Q: The target is a DUF86 domain-containing protein, with this sequence: MEKDRLKRYKEKLEHIALRKREFEEWSPGILDNDKDKLSSYKAFQEMAEAVNDIIAMMLRDSGLLPEDNYTNIDKAAQHRLLPNALRPSLHEMTGLRNRLIHEYNGLNDETAVESALSLLPEIERFMEAAKKWLKR

The starting minibinder is: SGEEVSMDEPNPLAVLKRVYDEVREEALRRGAKAIIAHIRVRDKGEETIEIKRISKEEVRRPISGLVPLYLLMLSFAAQGKEVSVTLEIED

Modelled complex:
Amino acid sequence: MEKDRLKRYKEKLEHIALRKREFEEWSPGILDNDKDKLSSYKAFQEMAEAVNDIIAMMLRDSGLLPEDNYTNIDKAAQHRLLPNALRPSLHEMTGLRNRLIHEYNGLNDETAVESALSLLPEIERFMEAAKKWLKR
Amino acid sequence: SGEEVSMDEPNPLAVLKRVYDEVREEALRRGAKAIIAHIRVRDKGEETIEIKRISKEEVRRPISGLVPLYLLMLSFAAQGKEVSVTLEIED
């Protein structure tokens, strides 16, 4: 893999780690004030976007055509770029990100924060799987 | 009174939230000073107890005590350790 391309992957992984730390710091206050809510939701949105960006890059670098986020997750698992076990969680992550952007005013905050918290270990497993794939 | 919640559960956050909410509601009813979390951490046959105090202010808010507790337990589980918790009300 070219040096500049590897650097791009590493920058995306660092971005996920940063936004995960921010989410962990601010999410205790999601139900208490708008500042913690908006900042936590933005951090989660950026985590999810960076995960999907990496998946699209992995497909392209494997000679496959990236499409929409849900299709990309399925293709990456099918071609063994990611463990198949991560697929349902990455679908759930993408769904929550979409609700945060498009359905924000109808969002149940307690359910959304619970879902995001349950996804944190899955996002960590994704980061480890991506790092392993980069070293192959 | 002391239901133990393990991070080995299929959905440990859901179980922890249910138990925490029950204890929180009782703590609020009693006007308690705090909730004391006794976090049991086991690694290669060695067991330690981590104590986390959830203040009265955190108990008054819906998830301010729950989220840091879950994240601390998750950090131990991420190290490959067995993790569980019991909650005690401090009067």

A: All structures and binding outcomes here are computed, and none comes from an experiment.

Q: Does p.Val67Phe hurt the binder's binding?

A: Yes, it is predicted to hurt badly. Val67, in the binder's third helix, rests against the target's Pro28 and Leu117. With phenylalanine there, no reliable complex emerges, perhaps because the ring is too bulky for that space. The starting design remains the template, the best design so far.

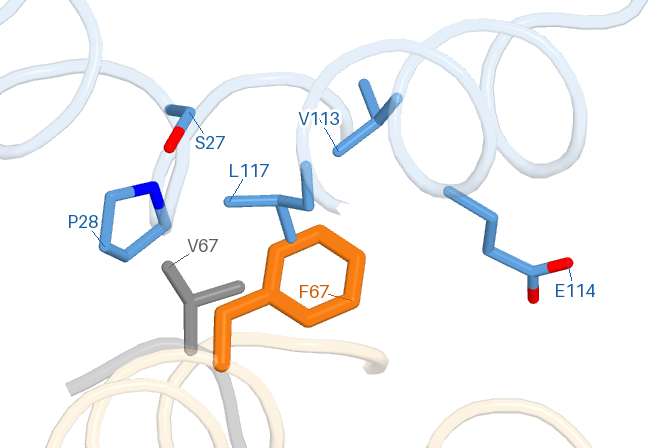
The p.Val67Phe substitution near target Pro28 and Leu117, with the old side chain gray, the new one orange and target residues blue. Throughout, dashed lines are the polar contacts of just the one model drawn; the text goes by what most predictions agree on, which may be fewer bonds.

Q: Does p.Ile63Leu give the target a stronger partner than the template?

A: Yes, a much stronger one, as modelled. In this binder loop position, both isomers touch the target's Pro28, Leu31 and Val113. Binder Tyr70 gains a hydrogen bond to the backbone of target Leu117, while binder Ser64 loses its hydrogen bonds to target Asp32 and the Pro28 backbone. Leucine branches farther from the main chain, which may let the binder settle more comfortably on this hydrophobic patch. This variant becomes the template.

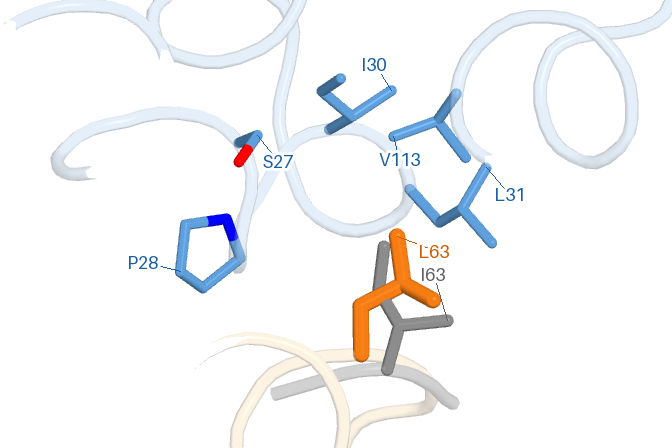
The p.Ile63Leu substitution beside target Pro28, Leu31 and Val113.

Q: Is p.Leu63Tyr a good idea or a bad idea for binding?

A: Neither, really. Predicted binding holds steady. Tyrosine keeps the leucine's contacts and also reaches target Glu114, forming a hydrogen bond. That bond may only offset the cost of fitting a larger, more polar group. The template keeps Leu63.

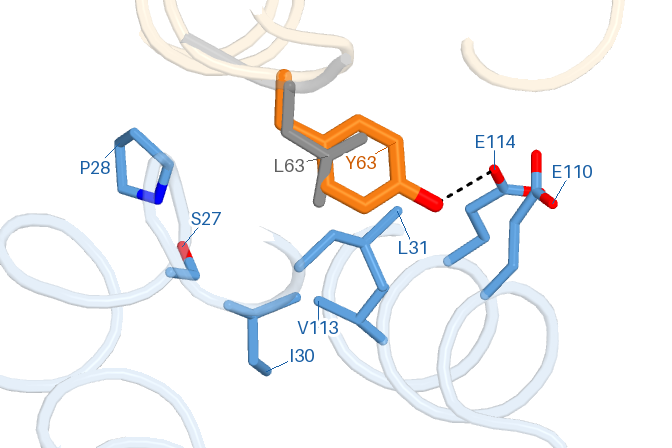
The p.Leu63Tyr substitution with target Pro28, Leu31, Val113 and Glu114.

Q: What's the binding verdict on p.Leu13Tyr + p.Lys17Arg?

A: Unfavorable: far weaker predicted binding. Both positions lie in the binder's first helix, where Leu13 lies against target Glu114 and Leu117, and Lys17 only grazes Glu114. The variant has no dependable placement on the target. Arginine preserves the charge and tyrosine adds bulk, but their effects cannot be separated here, and neither is kept.

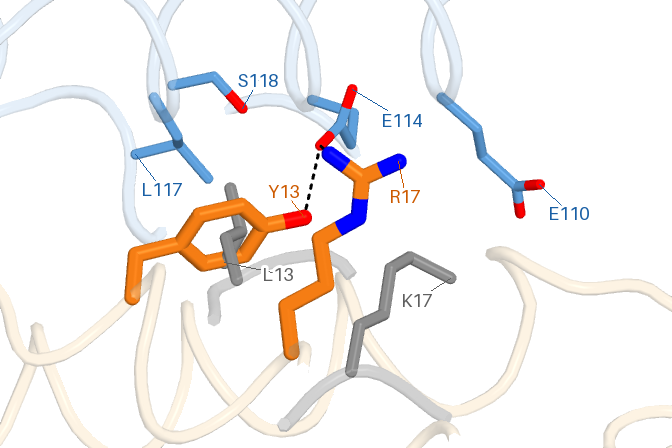
The p.Leu13Tyr + p.Lys17Arg substitutions near target Glu110, Glu114 and Leu117.

Q: Does p.Leu13Tyr + p.Ser75Lys hurt binding?

A: Yes, the predicted loss is large. Tyr13 retains contact with target Glu114 and Leu117 and adds a hydrogen bond to Glu114. In the binder's third helix, Ser75 has no consistent partner, whereas Lys75 touches target Pro28. The binder also sits differently, so these new contacts seem to belong to a poorer arrangement. The template is unchanged.

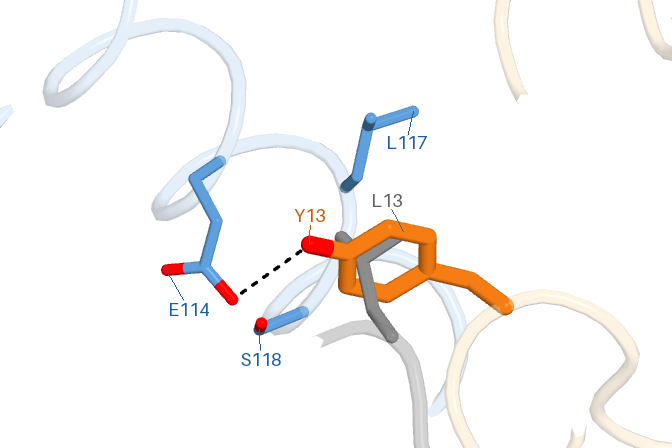
The p.Leu13Tyr substitution beside target Glu114, Leu117 and Ser118.

Q: Does p.Arg61Leu + p.Leu63Glu give the target a stronger partner?

A: No, a far weaker one is predicted, with no trustworthy binding position. The binder's loop loses Arg61, which lies against target Asp32, and puts a carboxylate where Leu63 meets target Pro28, Leu31 and Val113. Removing a positive charge beside an acid could be costly, as could placing a negative one on a hydrophobic patch. Both substitutions are dropped.

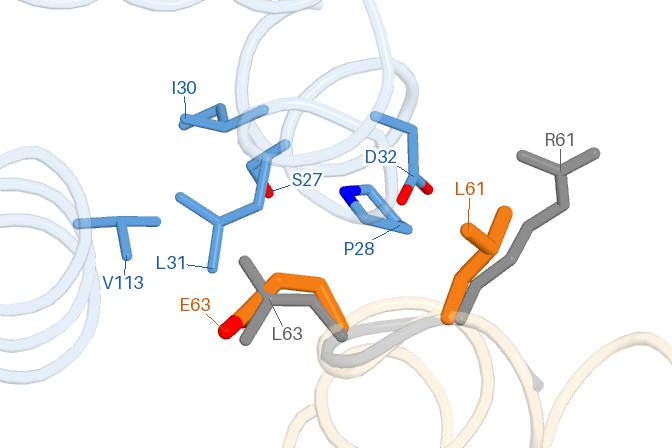
The p.Arg61Leu + p.Leu63Glu variant laid onto the template's pose, near target Pro28, Leu31, Asp32 and Val113.

Q: Good idea or bad idea: p.Leu74Phe?

A: Bad idea; computed binding drops sharply. Like leucine, the phenylalanine in the binder's third helix touches target Pro121. One turn away, however, binder Tyr70 loses both its packing against target Leu117 and its hydrogen bond to that residue's backbone. The rigid ring may hold this part of the helix off the target. Leu74 stays.

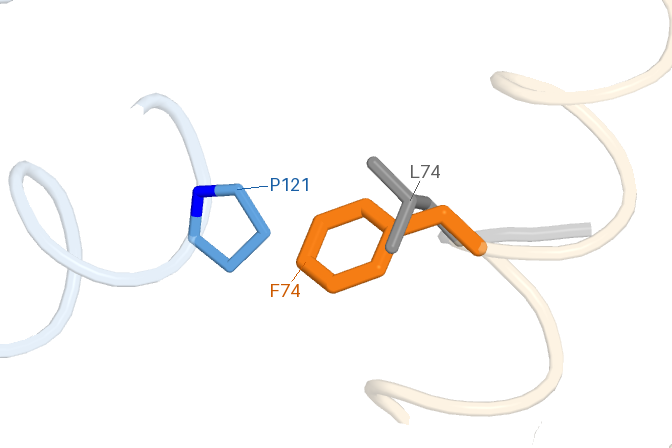
The p.Leu74Phe substitution next to target Pro121.

Q: What's the verdict on p.Lys17Leu + p.Leu63Ile?

A: Strongly unfavorable in the prediction, which leaves the complex unresolved. Binder position 17 loses its positive charge near target Glu114, and position 63 returns to isoleucine, already the poorer isomer against target Pro28, Leu31 and Val113. That reversal could account for much of the loss, so the share due to Leu17 is unclear. Neither is carried forward.

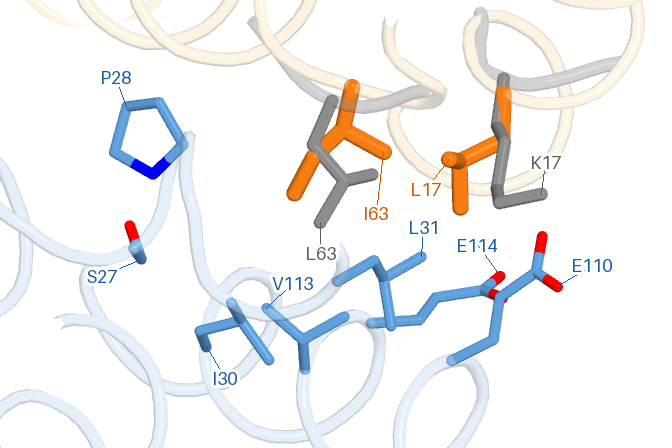
The p.Lys17Leu + p.Leu63Ile variant overlaid on the template's pose, with target Pro28, Leu31, Val113 and Glu114.

Q: Does p.Ala14Leu hurt binding?

A: No, predicted binding is essentially unchanged. Ala14, in the binder's first helix, just brushes target Glu114, and leucine finds no lasting contact at all. The extra hydrophobic surface apparently has nothing on the target to cover. The template keeps alanine.

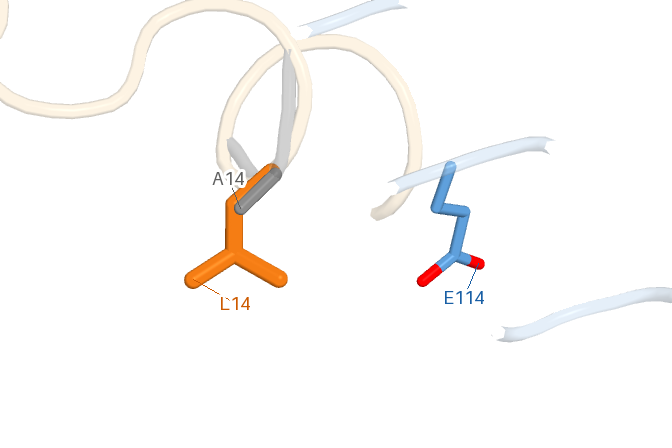
The p.Ala14Leu substitution near target Glu114.

Q: Does p.Pro68Met make a stronger partner than the template?

A: No, a weaker one, as computed. Either residue, in the binder's third helix, touches target Pro28, but the surroundings change. Binder Arg61 gains a salt bridge to target Asp32, and binder Leu63 and Val67 reach target Glu110 and Ser27, respectively. Meanwhile, Leu63 leaves target Pro28 and binder Tyr70 loses its hydrogen bond to the target's Leu117 backbone. The losses seem to outweigh the gains, and Pro68 stays.

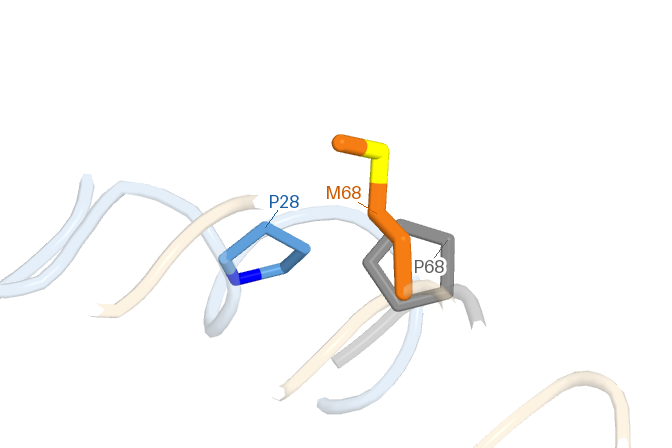
The p.Pro68Met substitution against target Pro28.

Q: Is p.Leu63Phe a good or bad idea?

A: Bad idea; modelled affinity falls a long way. Phenylalanine keeps the contacts with target Pro28, Leu31 and Val113 and adds Glu110, while binder Ser64 regains its hydrogen bond to target Asp32. Those contacts don't explain the drop. Nor does size alone, since tyrosine is tolerated; its hydroxyl may supply compensation that phenylalanine lacks. Leu63 remains.

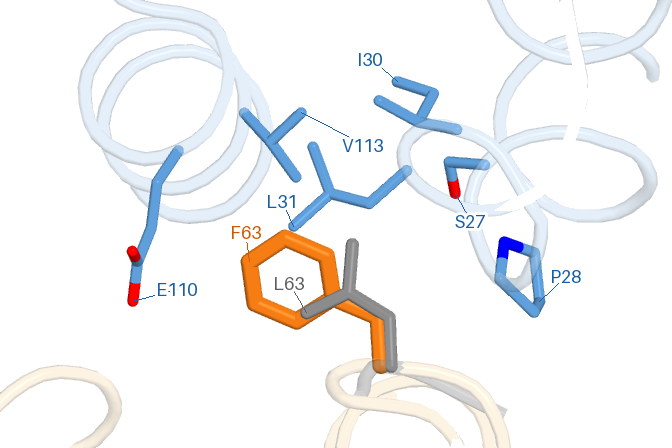
The p.Leu63Phe substitution among target Pro28, Leu31, Glu110 and Val113.

Q: What's the binding verdict on p.Lys17Ser?

A: Unfavorable: much weaker predicted binding, and no convincing docked structure. Binder Lys17 makes only glancing contact with target Glu114, yet replacing it alone is enough to cause this. A long, positive side chain may matter near the target's acidic Glu110 and Glu114 even without close contact, and serine is also less suited to a helix. The lysine is retained.

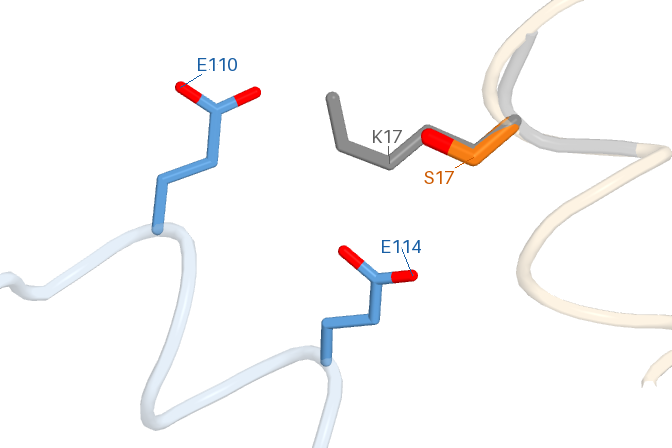
The p.Lys17Ser variant placed on the template's pose, near target Glu110 and Glu114.

Q: Does p.Val67Ala + p.Pro68Arg hurt binding?

A: No, it is predicted to help. Both new residues in the binder's third helix still touch target Pro28. The smaller Ala67 gives up target Leu117, which binder Leu71 now reaches, and binder Leu63 loses contact with Pro28. Less bulk at 67 may let the helix settle differently, and arginine may suit the generally acidic surroundings, though neither substitution can be credited alone. This variant becomes the template.

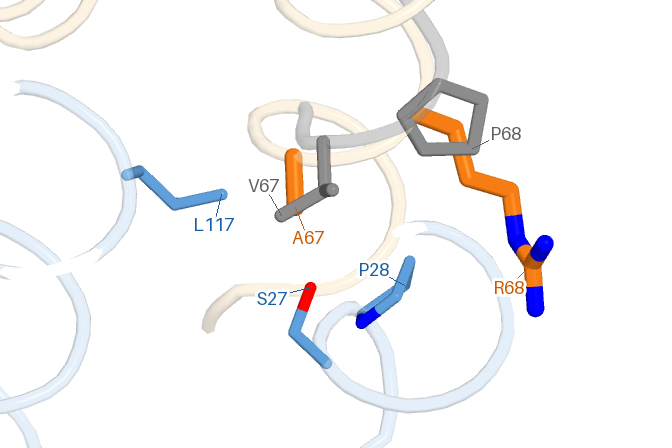
The p.Val67Ala + p.Pro68Arg substitutions with target Ser27, Pro28 and Leu117.

Q: Does p.Ser64Asn + p.Leu71Val give the target a stronger partner than this template?

A: No, the prediction is for a much weaker one, whose placement is uncertain. In the binder's third helix, Ser64 only skims target Pro28 and Asp32, while Leu71 spans target Glu24, Pro28 and Leu117. Valine is shorter and less comfortable in a helix, so it may fail to bridge them, but the asparagine could contribute too. Neither is adopted.

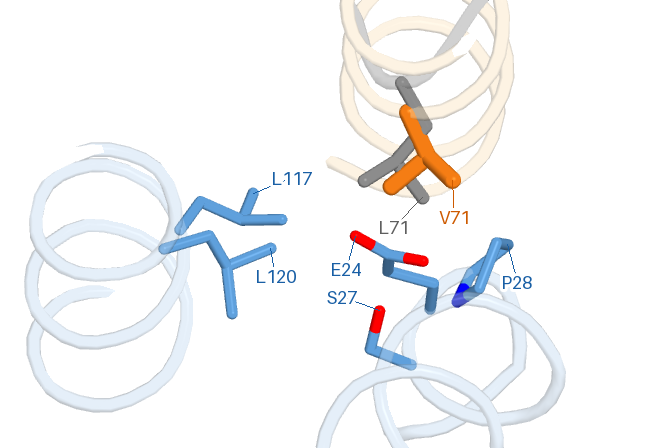
The p.Leu71Val substitution near target Glu24, Pro28 and Leu117.

Q: And p.Arg61Phe + p.Tyr70Thr, good idea or bad?

A: Bad idea; expected binding drops steeply, and no credible complex appears. In the current template, binder Arg61 forms a salt bridge with target Asp32, and binder Tyr70 both leans on target Leu117 and hydrogen-bonds to its backbone. Phenylalanine cannot pair with a charge, and threonine probably lacks tyrosine's reach. Either loss might be responsible, and the template stands.

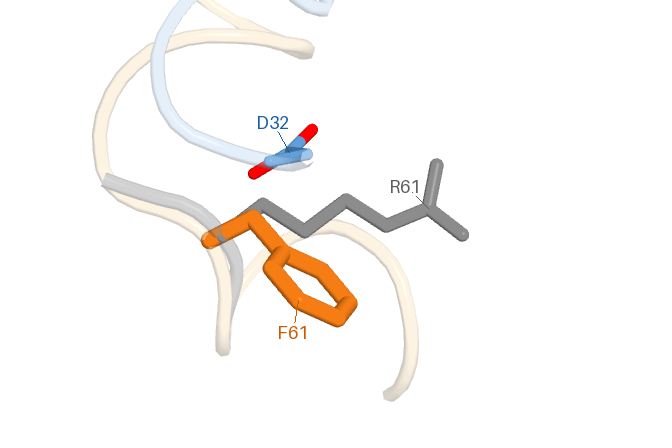
The p.Arg61Phe substitution beside target Asp32, with the variant laid onto the template's pose.

Q: What's the verdict on p.Arg61Glu + p.Leu71Glu?

A: Unfavorable: far weaker computed binding, with no well-defined bound position. Binder Glu61 would face target Asp32, replacing a salt bridge with like charges. Binder Glu71 would bring an acid to where leucine meets target Glu24, Pro28 and Leu117. Repulsion is plausible at both places, and both substitutions are set aside.

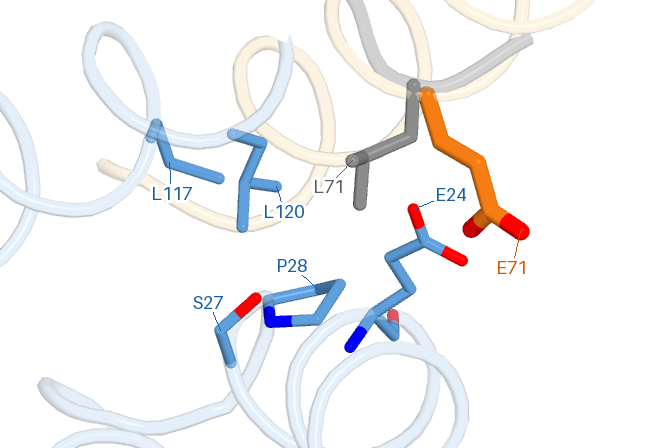
The p.Leu71Glu substitution near target Glu24, Pro28 and Leu117, with the variant overlaid on the template's pose.

Q: Does p.Lys17Asn + p.Arg61Ile hurt binding?

A: Yes, severely, according to the prediction, which cannot place the binder with confidence. In this template, binder Lys17 forms a salt bridge with target Glu114, as Arg61 does with target Asp32. Neutral replacements can form neither, which probably releases both the first helix and the loop. The template keeps its charges.

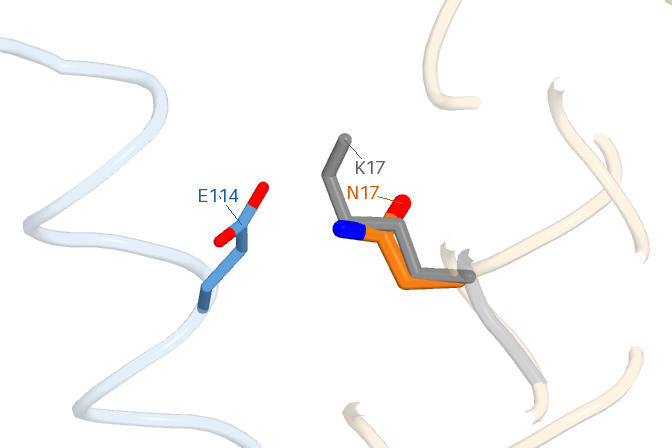
The p.Lys17Asn substitution near target Glu114, with the variant placed on the template's pose.

Q: Does p.Leu13Tyr + p.Leu74Met give the target a stronger partner?

A: No, a far weaker one, as modelled. Binder Tyr13 keeps leucine's contacts with target Glu114, Leu117 and Ser118 and adds a hydrogen bond to Glu114. Binder Met74 abandons target Pro121 for Glu24 and Leu117, and the binder takes up a different position. Every variant carrying Tyr13 fares poorly, which casts suspicion on it, although it never appears alone. Neither substitution is kept.

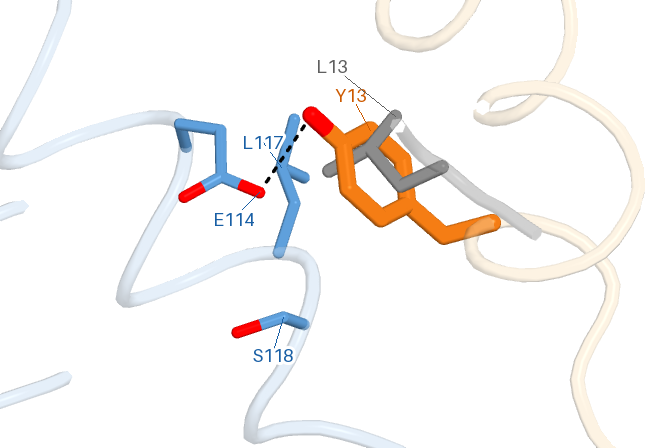
The p.Leu13Tyr substitution with target Glu114, Leu117 and Ser118.

Q: Which design is best overall?

A: The one carrying p.Ile63Leu + p.Val67Ala + p.Pro68Arg. It has a confidently modelled interface and is predicted to bind far better than the starting design.

Its sequence is: SGEEVSMDEPNPLAVLKRVYDEVREEALRRGAKAIIAHIRVRDKGEETIEIKRISKEEVRRPLSGLARLYLLMLSFAAQGKEVSVTLEIED

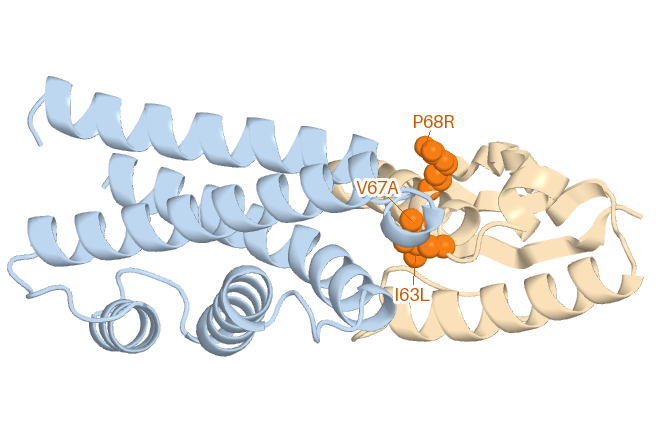
The final complex, with the target pale blue, the binder pale orange and the side chains that differ from the start as orange spheres.

Q: What does this target want from a binder?

A: The predictions favor a closely fitted hydrophobic center flanked by positive charges. On the binder, that means leucine at 63 against target Leu31 and Val113, with Pro62 also on Leu31, and the pair Ala67 and Arg68 over target Pro28. Leu71 spans target Glu24, Pro28 and Leu117, Leu13 covers Leu117 and its neighbors, and Leu74 meets Pro121. Binder Tyr70 supplies a hydrogen bond to the target's Leu117 backbone. At the edges, binder Lys17 and Arg61 pair with target Glu114 and Asp32, though the evidence for Arg61 comes only from combined substitutions.

They disfavor phenylalanine at binder positions 63, 67 and 74, isoleucine at 63 and serine at 17. Less certainly, they argue against tyrosine at 13, acids at 61, 63 or 71, and giving up the charge at 61. Extra contacts alone are a poor guide here: the predictions favor side chains that fit while preserving the binder's overall position on the target.